User: Which surface does this minibinder cover on its target, a Streptomyces peptidoglycan binding-like domain-containing protein?

Target: MSALLLAGAATAAGPAVAAAGEQEQEGLGVAAASCTKTKKVYWGTPAASLPVSSGGSVNCLLGPGSSGSAVKALQHALARCHKVNLGAGGVDGIYGERTRAGVLAVQRAAGIAQDGVYGLQTQRSMNWDFQGGGQRFCGNIYVTP

Starting binder: QYYSLKDTKRSLRQFIELLREEGDPEEGIRVLRRFYRYPQRNLRPEDRAEFERFFEREFRGYQ

In silico complex, binder last:
């Protein structure tokens, strides 16, 4: 009976599958990292908080399933400066369906790719909530009045 | 209310860093020329000459 011979000698837990340990790969091309924190970007004295990667780059991604302070900064700008309704949870730091819908709305209005994923093109197209020095305004970082 | 010279200098350096991340030098030059004019209106008259010298140094380094 083949079952008796396989039970003792056919332990398939051996070295045949080390593929999981080989998921550590050197980067060949650099995809944008996830946004994991925020930094202040200044326009004179006023400042806005923007999502950045752990290395401080604004070239970073947020999408469905993202959470944390970088998502809160995105949500704050969407709600305050783009009139996005985030629902009862508001700025909750969870990239859910209302946050995705808000990003899509910004992308559509800007005429850029509508993938519902926040990235550098979306960041360039948004107004951010600048505060400080007795001033508060929504403004695009790359356009001066 | 006027912007402080210190804050305005910091803003310019941050802005140059952002433009380098985007990698389009022709667009970066156009944006920087607009940025130069905006802070002059928001700085006290006595700070404008110092900012102009600072801008020229940073702009040279960007190109």

Advisor: Two binder helices cover the target's strand and loop from Lys40 to Pro46, its C-terminal stretch around Tyr142, and nearby Ser57, Val58 and Arg124. Every structure and outcome here is computed, with nothing measured. Each variant is made from and compared with the incumbent, the best design so far.

User: What does F15V do? Binder Phe15 rests against target Ile141 and Tyr142.

Advisor: It is predicted to be neutral, so the incumbent stays. Valine only grazes Ile141, but binder Leu18 now reaches target Tyr142, perhaps compensating.

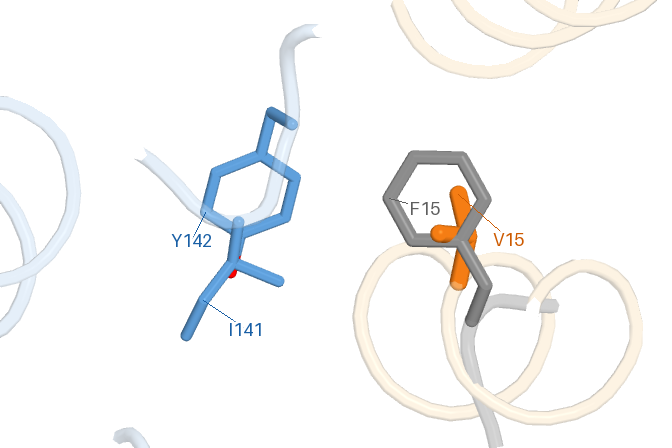
F15V beside target Ile141 and Tyr142, with the old side chain gray, the new orange and target residues blue. Each close-up shows one of several predicted models, with close polar atoms joined by dashes; a bond that most other predictions lack is treated as absent in the text.

User: And Y3W? Binder Tyr3 touches target Gly44 and Pro46 and hydrogen-bonds to Gln135.

Advisor: Predicted affinity is about unchanged, and tyrosine stays. Tryptophan lies against target Trp43 and Gly44, apparently an even trade for the lost contacts.

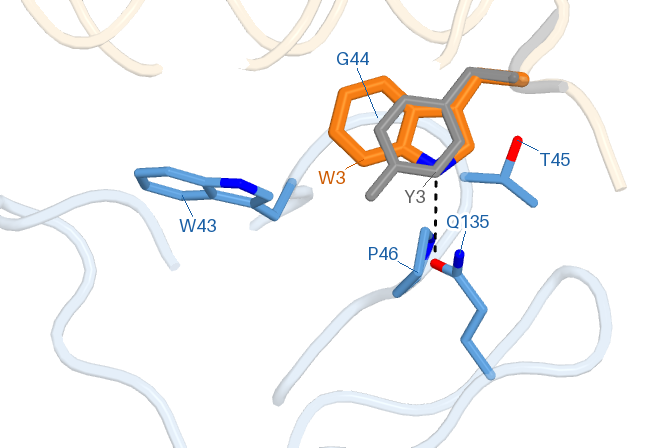
Y3W with target Trp43, Gly44, Pro46 and Gln135.

User: What about R10F, E21F and V31L together? Binder Arg10 touches target Tyr42, Glu21 meets target Ser57 and Val58, and Val31 grazes target Tyr142.

Advisor: The combination is computed to be unfavorable and is dropped. No reliable bound arrangement emerges, so neither a contact nor a single substitution can be blamed.

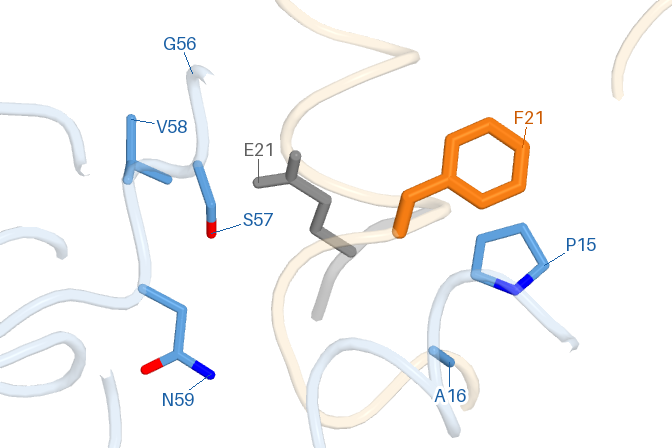
E21F with target Ser57, Val58 and Asn59.

User: And Q1N? The binder's terminal Gln1 just brushes target Gln135.

Advisor: It is predicted to be harmless, but is not kept. Asparagine skims target Gly133 and Gly134, probably too lightly to matter.

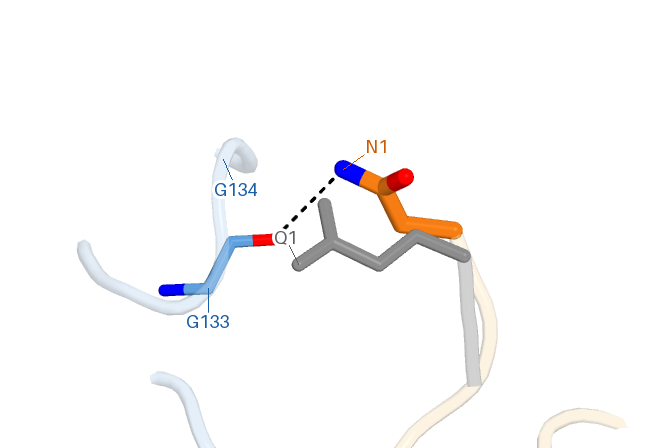
Q1N near target Gly133 and Gly134.

User: What about E22L? In the binder's first helix, Glu22 forms a salt bridge with target Arg124 and a hydrogen bond with Tyr142.

Advisor: Predicted affinity increases greatly, and this variant becomes the incumbent. Leucine nestles against target Leu120, Arg124 and Tyr142, while binder Glu21 gains hydrogen bonds to target Ser57 and Asn59. The patch probably prefers nonpolar packing to a charge that must shed water.

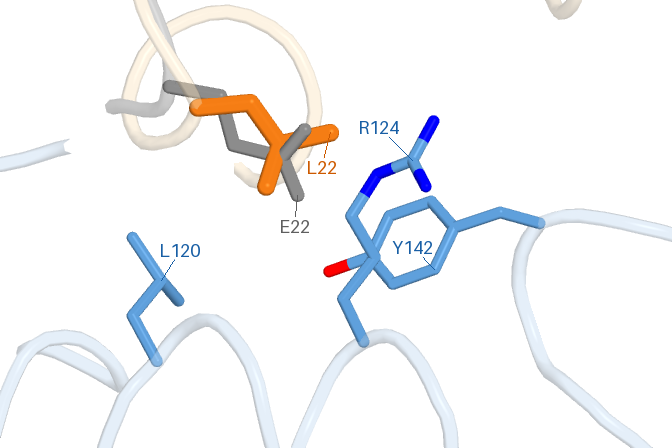
E22L with target Leu120, Arg124 and Tyr142.

User: And Q14S? Binder Gln14 hydrogen-bonds to the target backbone at Lys40 and Tyr42 and touches Val41.

Advisor: This is predicted to be strongly deleterious, so glutamine stays. Serine hardly reaches Tyr42 and seems too short to bond with the strand.

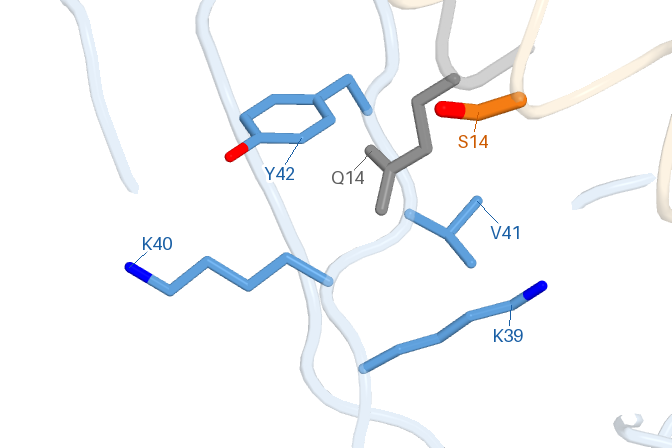
Q14S beside target Lys40, Val41 and Tyr42.

User: What about V31I, in the binder's second helix? Val31 now leans on target Tyr142.

Advisor: It is predicted to be beneficial and is carried forward. Isoleucine only brushes target Arg124 and Tyr142, while binder Tyr38 regains contact with target Pro145. These contacts do not clearly explain the gain.

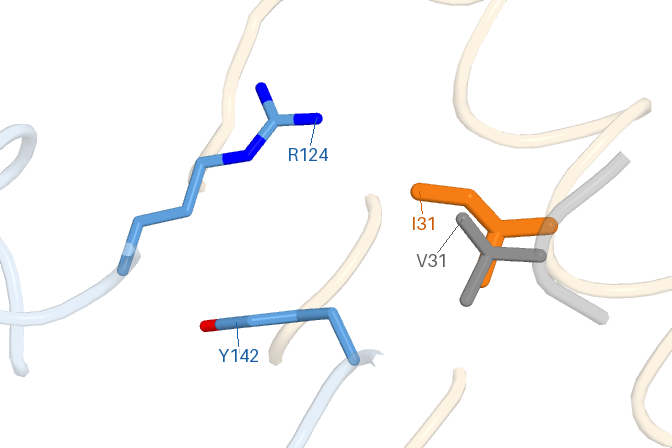
V31I with target Arg124 and Tyr142.

User: And P39N? Binder Pro39 has no lasting contact with the target.

Advisor: Predicted affinity decreases, so the incumbent stands. Asparagine hydrogen-bonds to the backbone of target Gly44, but binder Glu21 loses its packing against target Val58, suggesting a shift in how the binder sits.

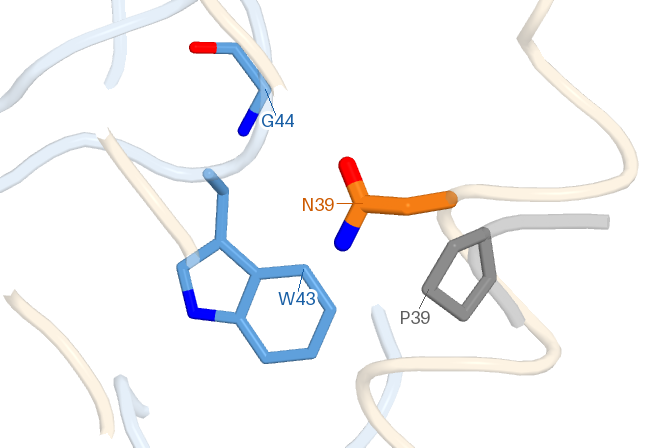
P39N near target Trp43 and Gly44.

User: What if E26A accompanies P39N? Neither binder Glu26 nor Pro39 consistently touches the target.

Advisor: The pair is computed to be unfavorable and is dropped. Alanine makes no stable contact, and the same Gly44 bond and Val58 loss appear, so E26A seems to offer no rescue.

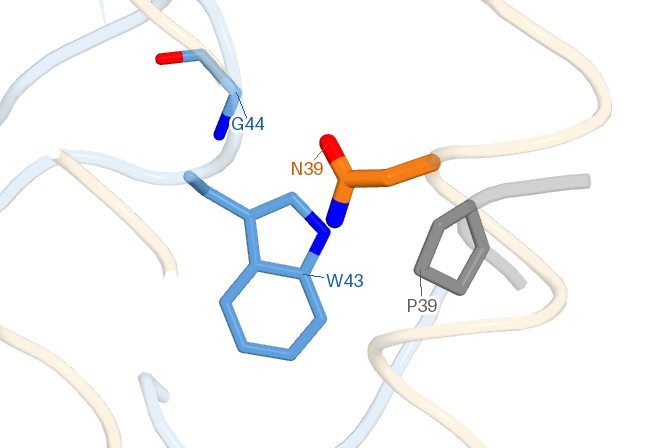
P39N, from the paired variant, with target Trp43 and Gly44.

User: And S11A? Binder Ser11 touches target Tyr42 and hydrogen-bonds to the Gly44 backbone.

Advisor: It is predicted to be neutral, and serine stays. Alanine sits against both residues, perhaps replacing the bond's contribution with packing.

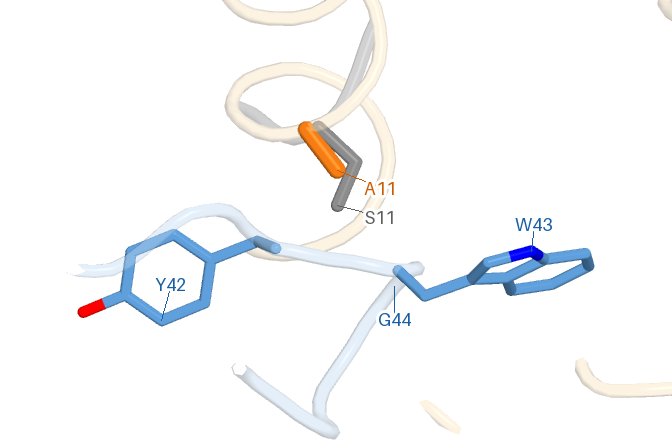
S11A with target Tyr42, Trp43 and Gly44.

User: What does F15Y do? Binder Phe15 still rests on target Ile141 and Tyr142.

Advisor: Here it is predicted to be harmful and is not adopted. Tyrosine bonds to the Ile141 backbone and trades Tyr142 for target Trp43. Its extra hydroxyl may fit awkwardly among the present neighbors.

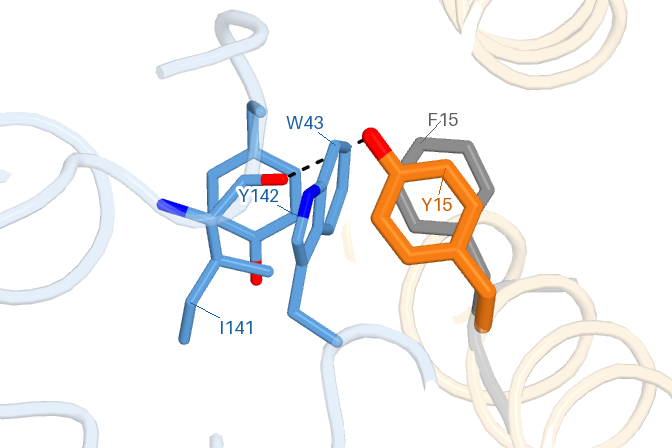
F15Y with target Trp43, Ile141 and Tyr142.

User: And F15Y with I31V? Beside binder Phe15's contacts, Ile31 lightly touches target Arg124 and Tyr142.

Advisor: Predicted affinity decreases sharply, and the incumbent stands. Tyrosine makes the same contacts as before, and valine leans on Tyr142. Undoing the isoleucine gain probably compounds the tyrosine's cost.

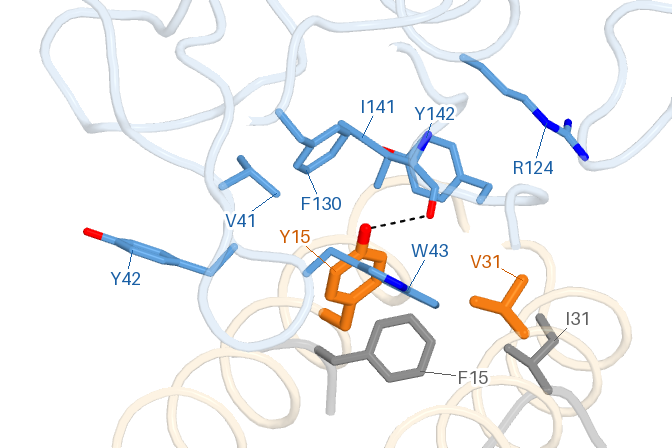
F15Y and I31V with target Trp43, Arg124, Ile141 and Tyr142.

User: What about S11A with F15Y? Binder Ser11 meets target Tyr42 and Gly44, and Phe15 meets target Ile141 and Tyr142.

Advisor: This variant is predicted to be deleterious and is dropped. Each new residue repeats the contacts it makes alone, so alanine apparently does little to accommodate tyrosine.

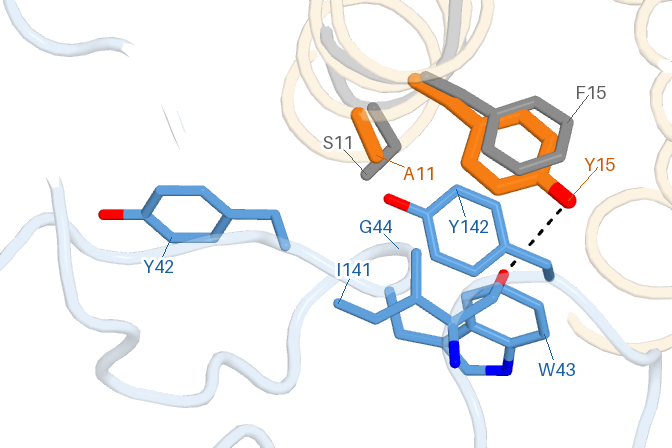
S11A and F15Y with target Tyr42, Trp43, Gly44 and Ile141.

User: And E21D? Binder Glu21 hydrogen-bonds to target Ser57 and the backbone of Val58 and Asn59.

Advisor: Predicted affinity decreases, so glutamate stays. Aspartate keeps only the Val58 bond of the three. With the charge unchanged, shorter reach is the likely cause.

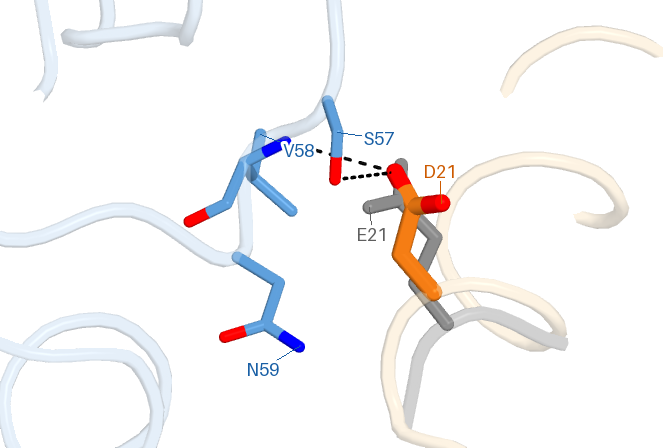
E21D with target Ser57, Val58 and Asn59.

User: What about F15Y, I31V and F35L together? Binder Phe35 lies against target Trp43, while Phe15 and, faintly, Ile31 touch target Tyr142.

Advisor: The trio is computed to be strongly unfavorable and is dropped. Leucine keeps the Trp43 contact and valine meets Tyr142. Tyrosine touches target Val41, Trp43 and Ile141 without its backbone bond, possibly leaving the hydroxyl unsatisfied.

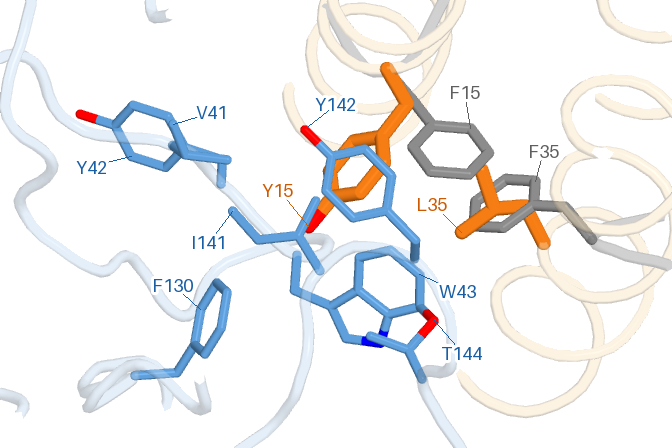
F15Y and F35L with target Val41, Trp43, Ile141 and Tyr142.

User: And just F15Y with F35L, replacing the binder rings that touch target Ile141, Tyr142 and Trp43?

Advisor: The pair is predicted to be helpful and gives a new incumbent. Both residues contact Trp43, and tyrosine bonds to the Ile141 backbone. Binder Ser11 and Arg34 add backbone bonds to target Tyr42 and Tyr142, respectively. Since F15Y alone is unfavorable, the smaller leucine may make room for it.

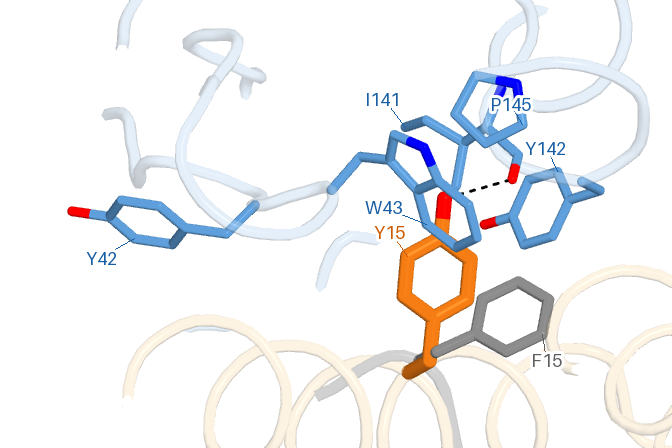
F15Y with target Tyr42, Trp43, Ile141 and Tyr142.

User: What does S11A do now? Binder Ser11 bonds to the target backbone at Tyr42 and Gly44 and touches Trp43.

Advisor: It is predicted to be very harmful, so the incumbent stands. Alanine touches Tyr42 and Gly44 but loses both bonds, and binder Tyr3 and Tyr36 let go of target Trp43. Serine seems to matter more in this arrangement.

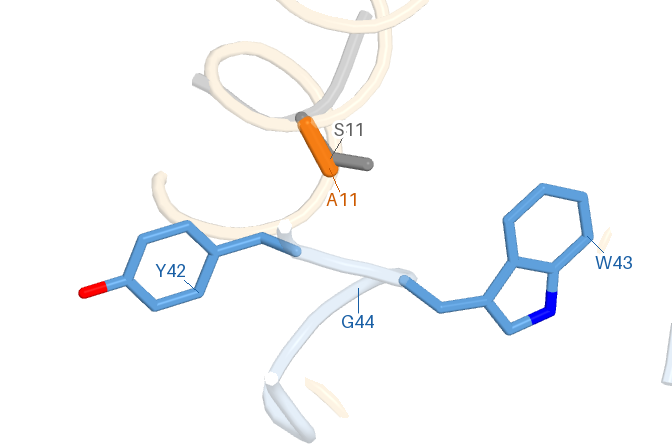
S11A beside target Tyr42, Trp43 and Gly44.

User: And S11A, I31V and P39N together? Binder Ser11 makes those two bonds, Ile31 rests on target Tyr142, and Pro39 has no stable partner.

Advisor: Predicted affinity increases, and all three are kept. Alanine sits against target Tyr42 and Trp43, valine holds Tyr142, and asparagine now bonds to the Trp43 backbone. Binder Arg34 also gains contact with target Trp43 and Val143. The binder may settle differently around Trp43, but no single substitution can take the credit.

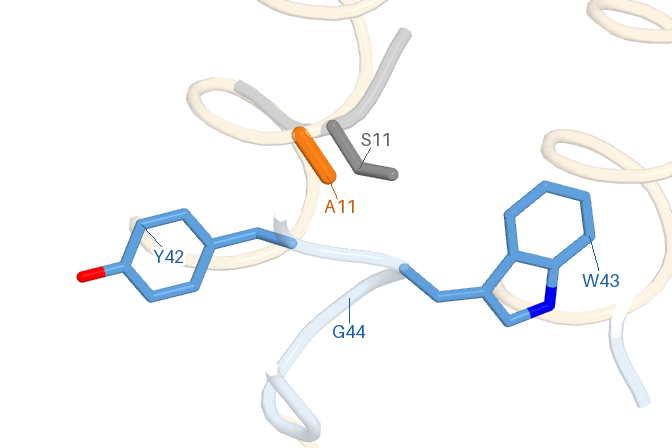
S11A, from the triple variant, with target Tyr42, Trp43 and Gly44.

User: Which design is best overall?

Advisor: That variant, whose predicted affinity is far above the start's and whose interface is confidently modelled. It carries S11A, F15Y, E22L, F35L and P39N, with position 31 back to valine.

Final binder: QYYSLKDTKRALRQYIELLRELGDPEEGIRVLRRLYRYNQRNLRPEDRAEFERFFEREFRGYQ

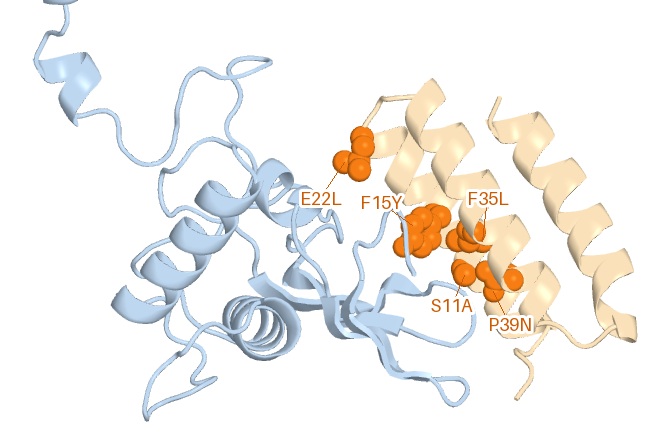
The final complex, with the target pale blue, the binder pale orange and side chains that differ from the start as orange spheres.

User: So what does this target want from a binder?

Advisor: The predictions favor leucine over glutamate at binder position 22, against target Leu120 and Tyr142. They also favor long polar side chains at two binder positions: Gln14 for the target backbone at Lys40 and Tyr42, and Glu21 for the target's Ser57 loop. Shortening either is best avoided.

Around target Trp43 and Ile141, they favor a matched set: binder Tyr15 bonding to the backbone, aliphatic Leu35 packing on the tryptophan, and small Ala11 combined with Val31 and hydrogen-bonding Asn39. They disfavor adding Tyr15 or Asn39 alone, even though each makes a new hydrogen bond, and removing Ser11's two backbone bonds without accompanying changes.